# Mutating a minibinder against ComFB

The starting design is a helical minibinder of 91 residues, and its target is the bacterial competence protein ComFB. At the outset, the binder cannot be placed on the target with confidence, so it has no dependable contacts to describe. Every structure and binding outcome here is computed, and none comes from an experiment.

Target sequence: MSELQSVHNYYERPVFNHIQENYLNVGLTENQLADMACIALNRIAPRYIRHDIDMSFYMSSEEYQEIQTRVEKAVKKAFKKVKKLDGLERT

Starting binder sequence: MEELLKMLKELLETITEENVEEYINQFIIIIKELIKELKAEGQSKFIIDKVEVREEAGEELSMNPSIKYKVRRLRIYLSRAITLIEEVLAQ

Here is the predicted structure of the unmutated complex.
Amino acid sequence: MSELQSVHNYYERPVFNHIQENYLNVGLTENQLADMACIALNRIAPRYIRHDIDMSFYMSSEEYQEIQTRVEKAVKKAFKKVKKLDGLERT
Amino acid sequence: MEELLKMLKELLETITEENVEEYINQFIIIIKELIKELKAEGQSKFIIDKVEVREEAGEELSMNPSIKYKVRRLRIYLSRAITLIEEVLAQ
Repeated sequence: MSELQSVHNYYERPVFNHIQENYLNVGLTENQLADMACIALNRIAPRYIRHDIDMSFYMSSEEYQEIQTRVEKAVKKAFKKVKKLDGLERT
Repeated sequence: MEELLKMLKELLETITEENVEEYINQFIIIIKELIKELKAEGQSKFIIDKVEVREEAGEELSMNPSIKYKVRRLRIYLSRAITLIEEVLAQ
């Protein structure tokens, strides 16, 4: 198995977690939630890493809060876009 | 928490290719206990999140097929966990 498969955008986990914690009961399908995650991730400058712990090693309290805020704002905007499309693309 | 620190330091000082798979398991156990202690003390979500990422890193590392890679990464994980605990104790 190639170690290239470990490469990922750091923001995937916090975006997915934020959606799972706050958006499962808002009337969206699993496909719509996945679309929302894509939109949110495309609004955040990516940080490619192999191990999430590498970001955690050096993260200050201020950077942690900034990351949480950045994710919240991006997901909120992604939700609005998906809701707007919902009337046209319901499955 | 000082007991957990001493345990981590001993693992770092004695890690070898022959014990690394057991030491990864011990690291995960120590981190789980650290999480319990930090939560009981009311530590911030920032600190708790940093330590929880370390537990996941240990589990991820246990699945890597390379013994040499495991030793190299676990040394880093141990060193950084020691630093984190020392910073918490200094507060």

Mutations are always in the binder. Each design is made from the best design so far and compared with it.

## Design 1: Phe46Met + Lys50Tyr + Val53Trp + Ala57Phe

Predicted binding is weaker, and the starting design stays. All four mutations lie in helix 3, and together they add hydrophobic bulk. Neither version has a reliable placement, so contacts cannot explain the difference.

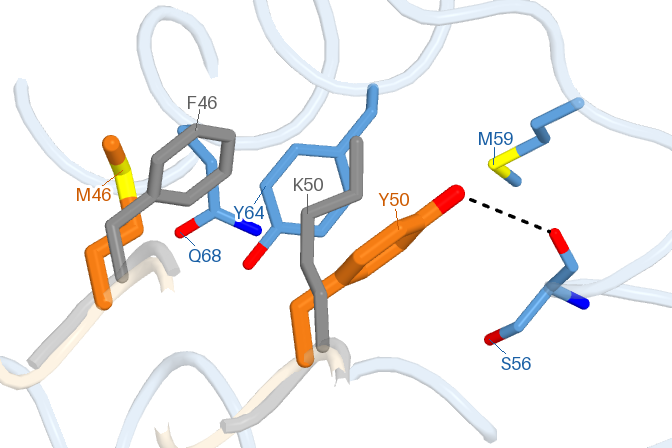
Phe46Met and Lys50Tyr near target Ser56, Met59, Tyr64 and Gln68, with the old binder laid onto the new pose, old side chains gray, new ones orange and target residues blue. Here and below, any dashes link polar atoms that lie close in one sampled model; some don't hold up in repeat predictions, and the text doesn't count them.

## Design 2: Glu56Asp + Arg80Tyr

Predicted binding is about the same, and neither mutation is kept. Shortening an acid in helix 3 and replacing a positive charge with a ring in helix 4 leaves the binder's position uncertain.

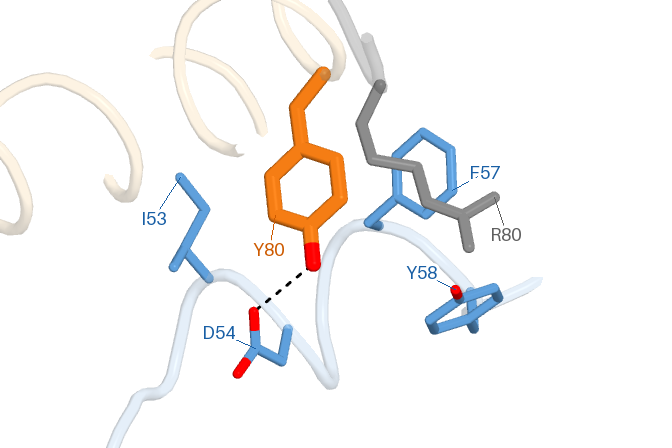
Arg80Tyr with target Ile53, Asp54, Phe57 and Tyr58.

## Design 3: Leu8Thr + Arg54Phe + Arg80Tyr

This is a far better predicted binder, and it becomes the best design so far. A defined interface appears. The binder's Phe54, in helix 3, rests against target Ile53. Its Tyr80 lies against target Ile53, Asp54, Phe57 and Tyr58 and hydrogen-bonds to that aspartate. Thr8, in helix 1, makes no consistent contact.

Rings plausibly suit this largely hydrophobic patch better than charged arginines. Yet Arg80Tyr brought no gain in design 2, so it seems to need one or both of its partners here.

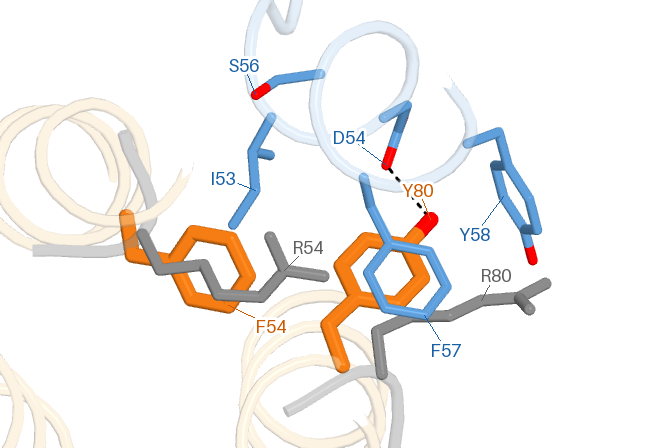
Arg80Tyr and Arg54Phe with target Ile53, Asp54, Ser56, Phe57 and Tyr58.

## Design 4: Lys50Glu + Ala57Thr + Arg73Gln + Tyr80Leu

Predicted binding is much weaker, and the set is dropped. The binder no longer settles in a clear position. Its Lys50 had touched target Ser56 and hydrogen-bonded to the backbone of target Phe57 and Met59, whose carbonyls an acid would suit poorly. Gln73 lacks the charge for the salt bridge that Arg73, in helix 4, made with target Asp54. Leu80 has neither ring nor hydroxyl, and Thr57 adds a branch beside target Ile53. Any of these could contribute.

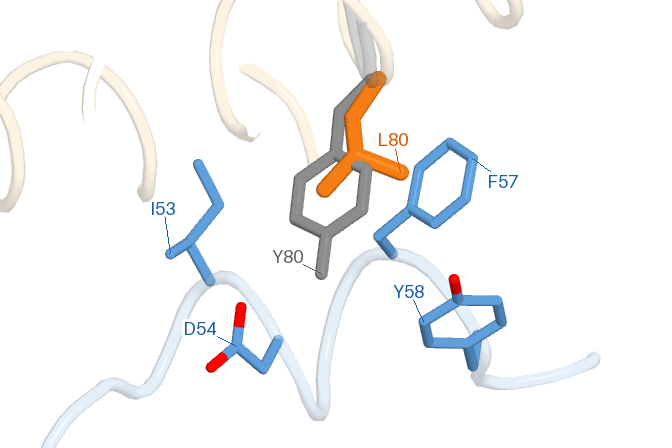
Tyr80Leu with target Ile53, Asp54, Phe57 and Tyr58, the variant laid onto the earlier design's pose.

## Design 5: Tyr77Ile + Thr83Met

These helix 4 mutations are expected to hurt considerably and are not kept. Binder residue 77 still touches target Ile53, and residue 83 still touches target Phe57. Elsewhere, binder Lys50 loses its packing with target Ser56, and binder Tyr80 its packing with target Asp54. Binder Glu56 also comes close to the like charge of target Asp52. The new shapes may shift how the helices sit.

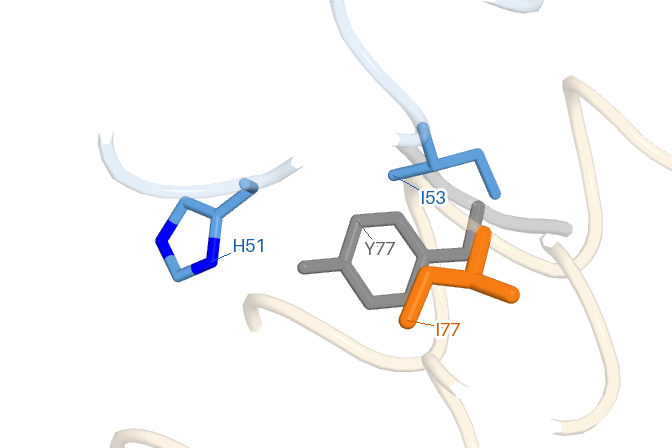
Tyr77Ile with target His51 and Ile53.

## Design 6: Asn64His + Tyr69Ile

Predicted binding is stronger, and both mutations are carried forward. In the binder's loop, His64 hydrogen-bonds to target Glu3, as Asn64 did. In helix 4, Ile69 gives up the tyrosine's hydrogen bond to target His51 and only grazes target Glu3. These contacts do not account for the gain.

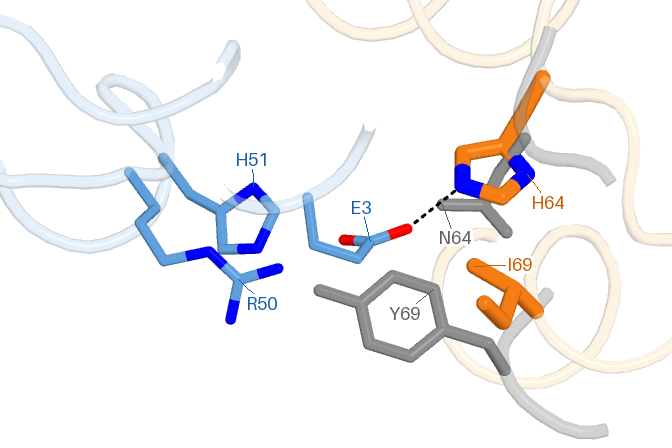
Asn64His and Tyr69Ile with target Glu3, Arg50 and His51.

## Design 7: Phe46Trp + Ala57Leu + Arg73Gln

The result is a far poorer predicted binder with no dependable placement, and it is set aside. Binder Phe46 had fitted against target Ser60, Ser61 and Tyr64, and binder Ala57 against target Ile53. Larger side chains may crowd those spots, while Gln73 removes the charge that paired with target Asp54.

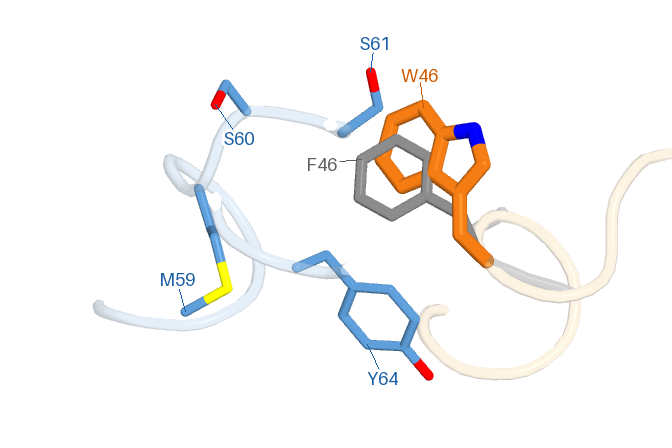
Phe46Trp with target Met59, Ser60, Ser61 and Tyr64.

## Design 8: Lys45Tyr + Glu52Gln

This pair is expected to hurt, so design 6 stays. Both positions are at the edge of the interface, in helix 3. Lys45 brushed target Glu21 and Tyr64, whereas Tyr45 brushes only the latter, and Gln52 gains a faint contact with target Arg13. Binder Lys50 loses a backbone hydrogen bond to target Ser56. Removing charges near opposite target charges may matter, but the evidence is thin.

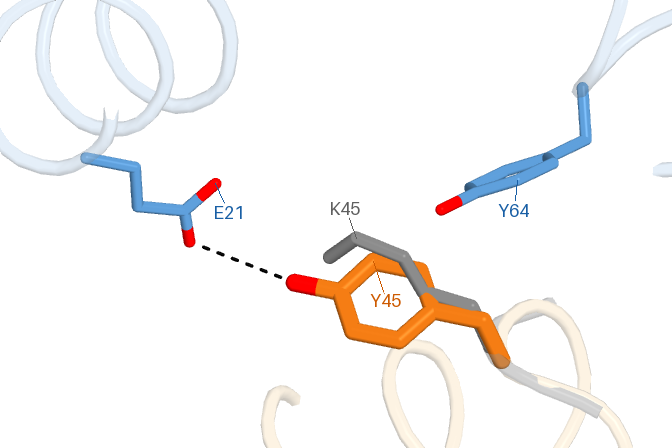
Lys45Tyr with target Glu21 and Tyr64.

## Design 9: Phe46Leu + Asp49Trp + Lys50Tyr + Val53Ile

Predicted binding is far weaker, and none of these is kept. The binder's placement becomes uncertain as much of the contact face of helix 3 changes at once. The ring at 46 goes, along with Asp49's hydrogen bond to target Tyr64 and the Lys50 amine that reached the target backbone. Binder Val53 had nestled among target Arg13, Asp52, Ile53 and Ser56, where even an extra carbon might be awkward.

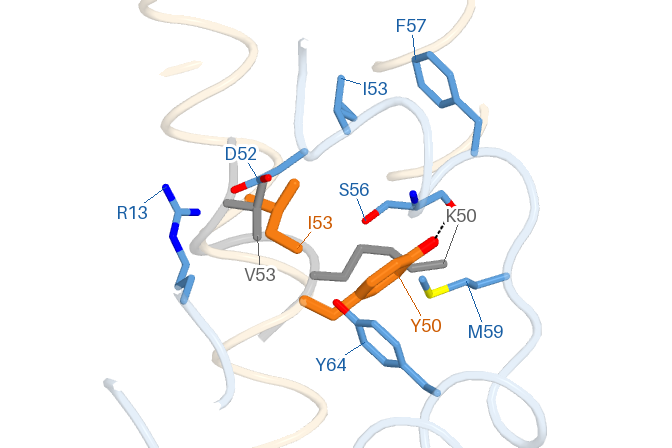
Lys50Tyr and Val53Ile with target Arg13, Asp52, Ile53, Ser56, Phe57, Met59 and Tyr64.

## Design 10: Ile31Leu + Glu56Asp + Ala57Ser + Tyr77His

Together these are expected to help, giving a new best design so far. Binder Asp56 preserves the salt bridge to target Arg13. Ser57 stays small and His77 keeps a ring, and both still touch target Ile53. Leu31, in helix 2, has no regular contact with the target.

Binder Phe54 now also reaches target Phe57, although binder Lys50 loses its backbone hydrogen bond to target Ser56. The hydrophobic patch may fit more closely, but no single mutation can take the credit.

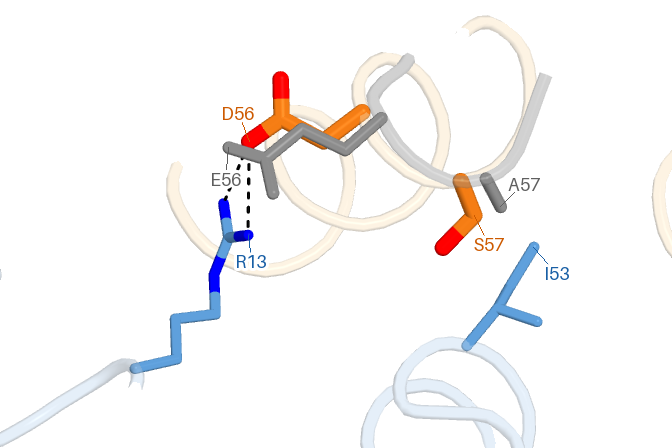
Glu56Asp and Ala57Ser with target Arg13 and Ile53.

## Design 11: Asn25Gln + Glu52Lys

Predicted binding is essentially unchanged, and design 10 stays. Neither binder position, 25 in helix 2 or 52 in helix 3, touches the target consistently before or after. That probably explains why even a charge reversal is tolerated.

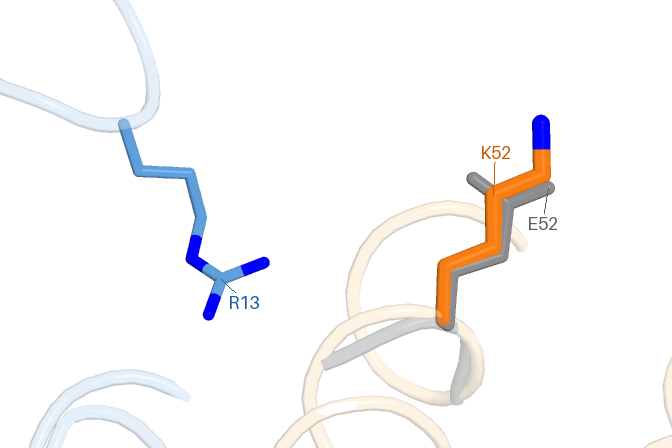
Glu52Lys with target Arg13.

## Design 12: Val53Arg + Tyr80Leu

This is a much poorer predicted binder, and it is dropped. No clear binding position remains. Arginine puts a long, positive side chain where the compact valine sat beside target Arg13, inviting crowding and repulsion. Leucine gives up Tyr80's broad aromatic contact and its hydrogen bond to target Asp54.

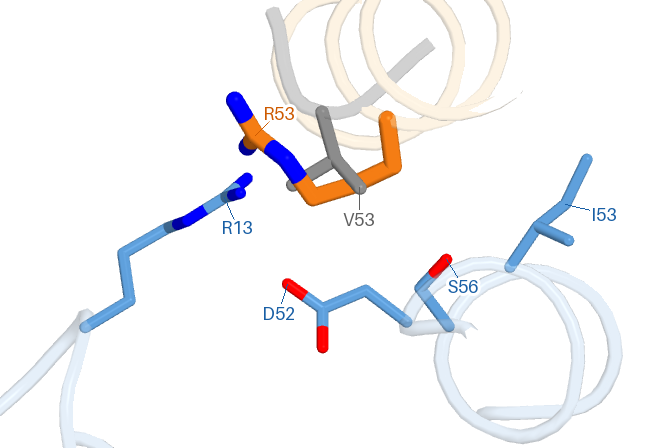
Val53Arg with target Arg13, Asp52, Ile53 and Ser56.

## Design 13: Glu52Trp + Ser57Tyr + Thr83Tyr

Predicted binding is much weaker, so all three are discarded. The binder cannot be placed reliably. Large rings replace Ser57, which touched target Ile53, and Thr83, which touched target Phe57, and there may be no room for them. Binder position 52 had no lasting contact to lose.

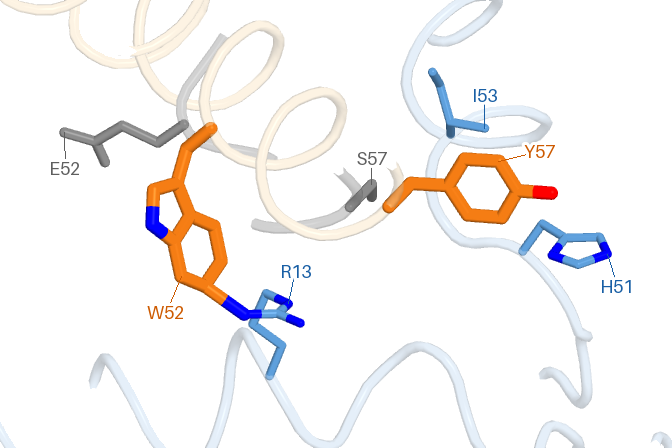
Ser57Tyr and Glu52Trp with target Arg13, His51 and Ile53.

## Design 14: Phe46Met + Asp49Ala + Arg73Phe

This set is expected to hurt badly and is not kept. The interface is no longer well defined. Methionine replaces the ring that lay along target Met59, Ser60, Ser61 and Tyr64. Ala49 cannot form the side-chain hydrogen bond to target Tyr64, and Phe73 cannot form the salt bridge to target Asp54. Hydrophobic side chains seem poor substitutes for these polar links.

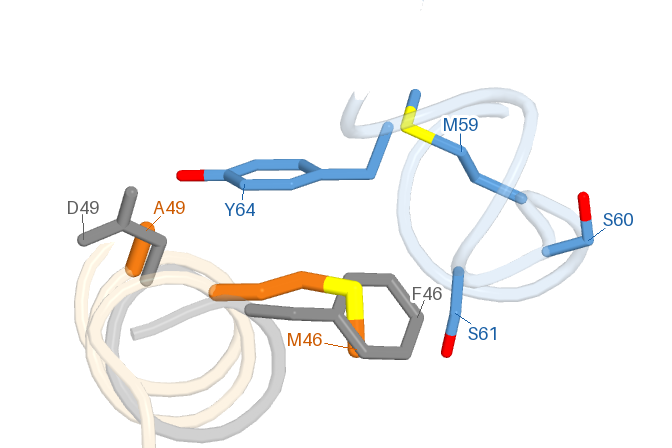
Phe46Met and Asp49Ala with target Met59, Ser60, Ser61 and Tyr64.

## Design 15: Lys45Leu + Phe46Trp + Tyr80Leu

The variant is a far poorer predicted binder and is set aside, its placement uncertain. Binder Lys45 only skimmed target Glu21 and Tyr64. The likelier causes are the bulkier ring at 46, against the target's Met59 to Tyr64 stretch, and the loss of Tyr80 from the patch around target Phe57.

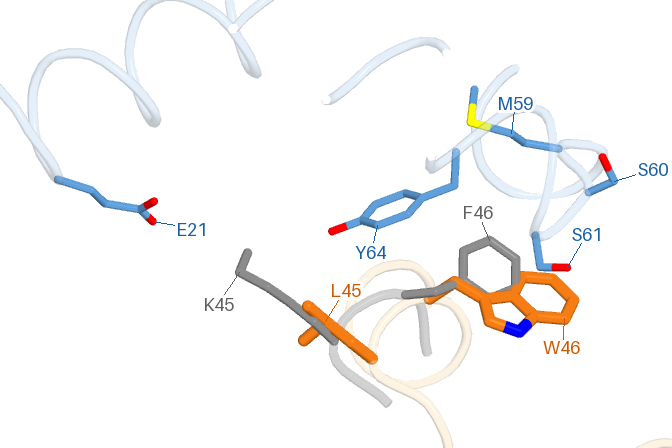
Phe46Trp and Lys45Leu with target Glu21, Met59, Ser60, Ser61 and Tyr64.

## Design 16: Lys50His + Glu52Lys + Phe54Ser

Predicted binding is far weaker, and design 10 stays. The binder loses its defined position. Glu52Lys was tolerated in design 11, which points to the other two mutations. His50 may be too short to reach the backbone of target Phe57, and Ser54 cannot cover target Ile53 and Phe57 as a ring does.

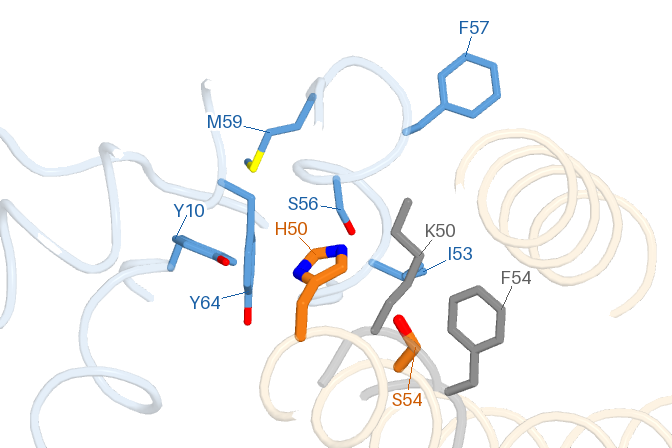
Lys50His and Phe54Ser with target Tyr10, Ile53, Ser56, Phe57, Met59 and Tyr64.

## Design 17: Lys50Val + Arg73Lys + His77Phe

These mutations are expected to hurt greatly and are dropped. Binder Val50 still touches target Ser56 but loses the hydrogen bond to the backbone of target Phe57. Lys73 keeps a positive charge, yet makes no salt bridge to target Asp54 and only grazes target His51. Phe77 retains the contact with target Ile53. Elsewhere, binder Asp56 loses its packing with target Arg13, and binder His64 its hydrogen bond to target Glu3. The lost polar links are a plausible cause.

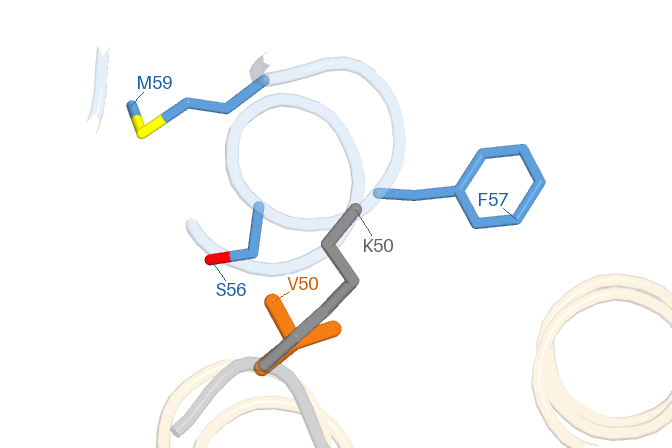
Lys50Val with target Ser56, Phe57 and Met59.

## The final design

Design 10 is the best overall, with a confidently modelled interface and far stronger predicted binding than the start. It carries Leu8Thr + Ile31Leu + Arg54Phe + Glu56Asp + Ala57Ser + Asn64His + Tyr69Ile + Tyr77His + Arg80Tyr.

Final binder sequence: MEELLKMTKELLETITEENVEEYINQFIIILKELIKELKAEGQSKFIIDKVEVFEDSGEELSMHPSIKIKVRRLRIHLSYAITLIEEVLAQ

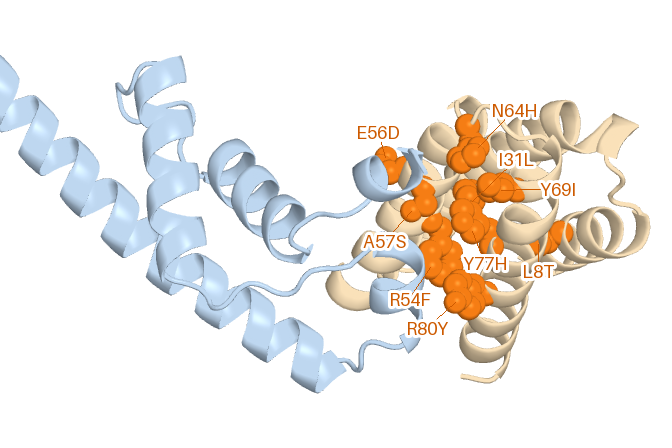
The whole final complex, with the target pale blue, the binder pale orange and side chains that differ from the start as orange spheres.

## What ComFB wants from a binder

The predictions favor helices 3 and 4 covering the target's hydrophobic patch at Ile53, Phe57 and Tyr58, with aromatic rings at binder positions 54 and 80. Around them, they favor a compact valine at 53, alanine or serine at 57, histidine or tyrosine at 77 and threonine at 83. Binder Phe46 extends the interface along target Met59 to Tyr64.

The favored polar links join binder Asp49 to target Tyr64, Lys50 to the target backbone at Phe57, an acid at 56 to target Arg13, His64 to target Glu3, and Arg73 to target Asp54.

The predictions argue against enlarging binder positions 53, 57 and 83, and against replacing Phe46, Asp49, Lys50, Phe54, Arg73 or Tyr80, even with similar residues. Because mutations always came in groups, these preferences are inferences, firmest where several designs agree.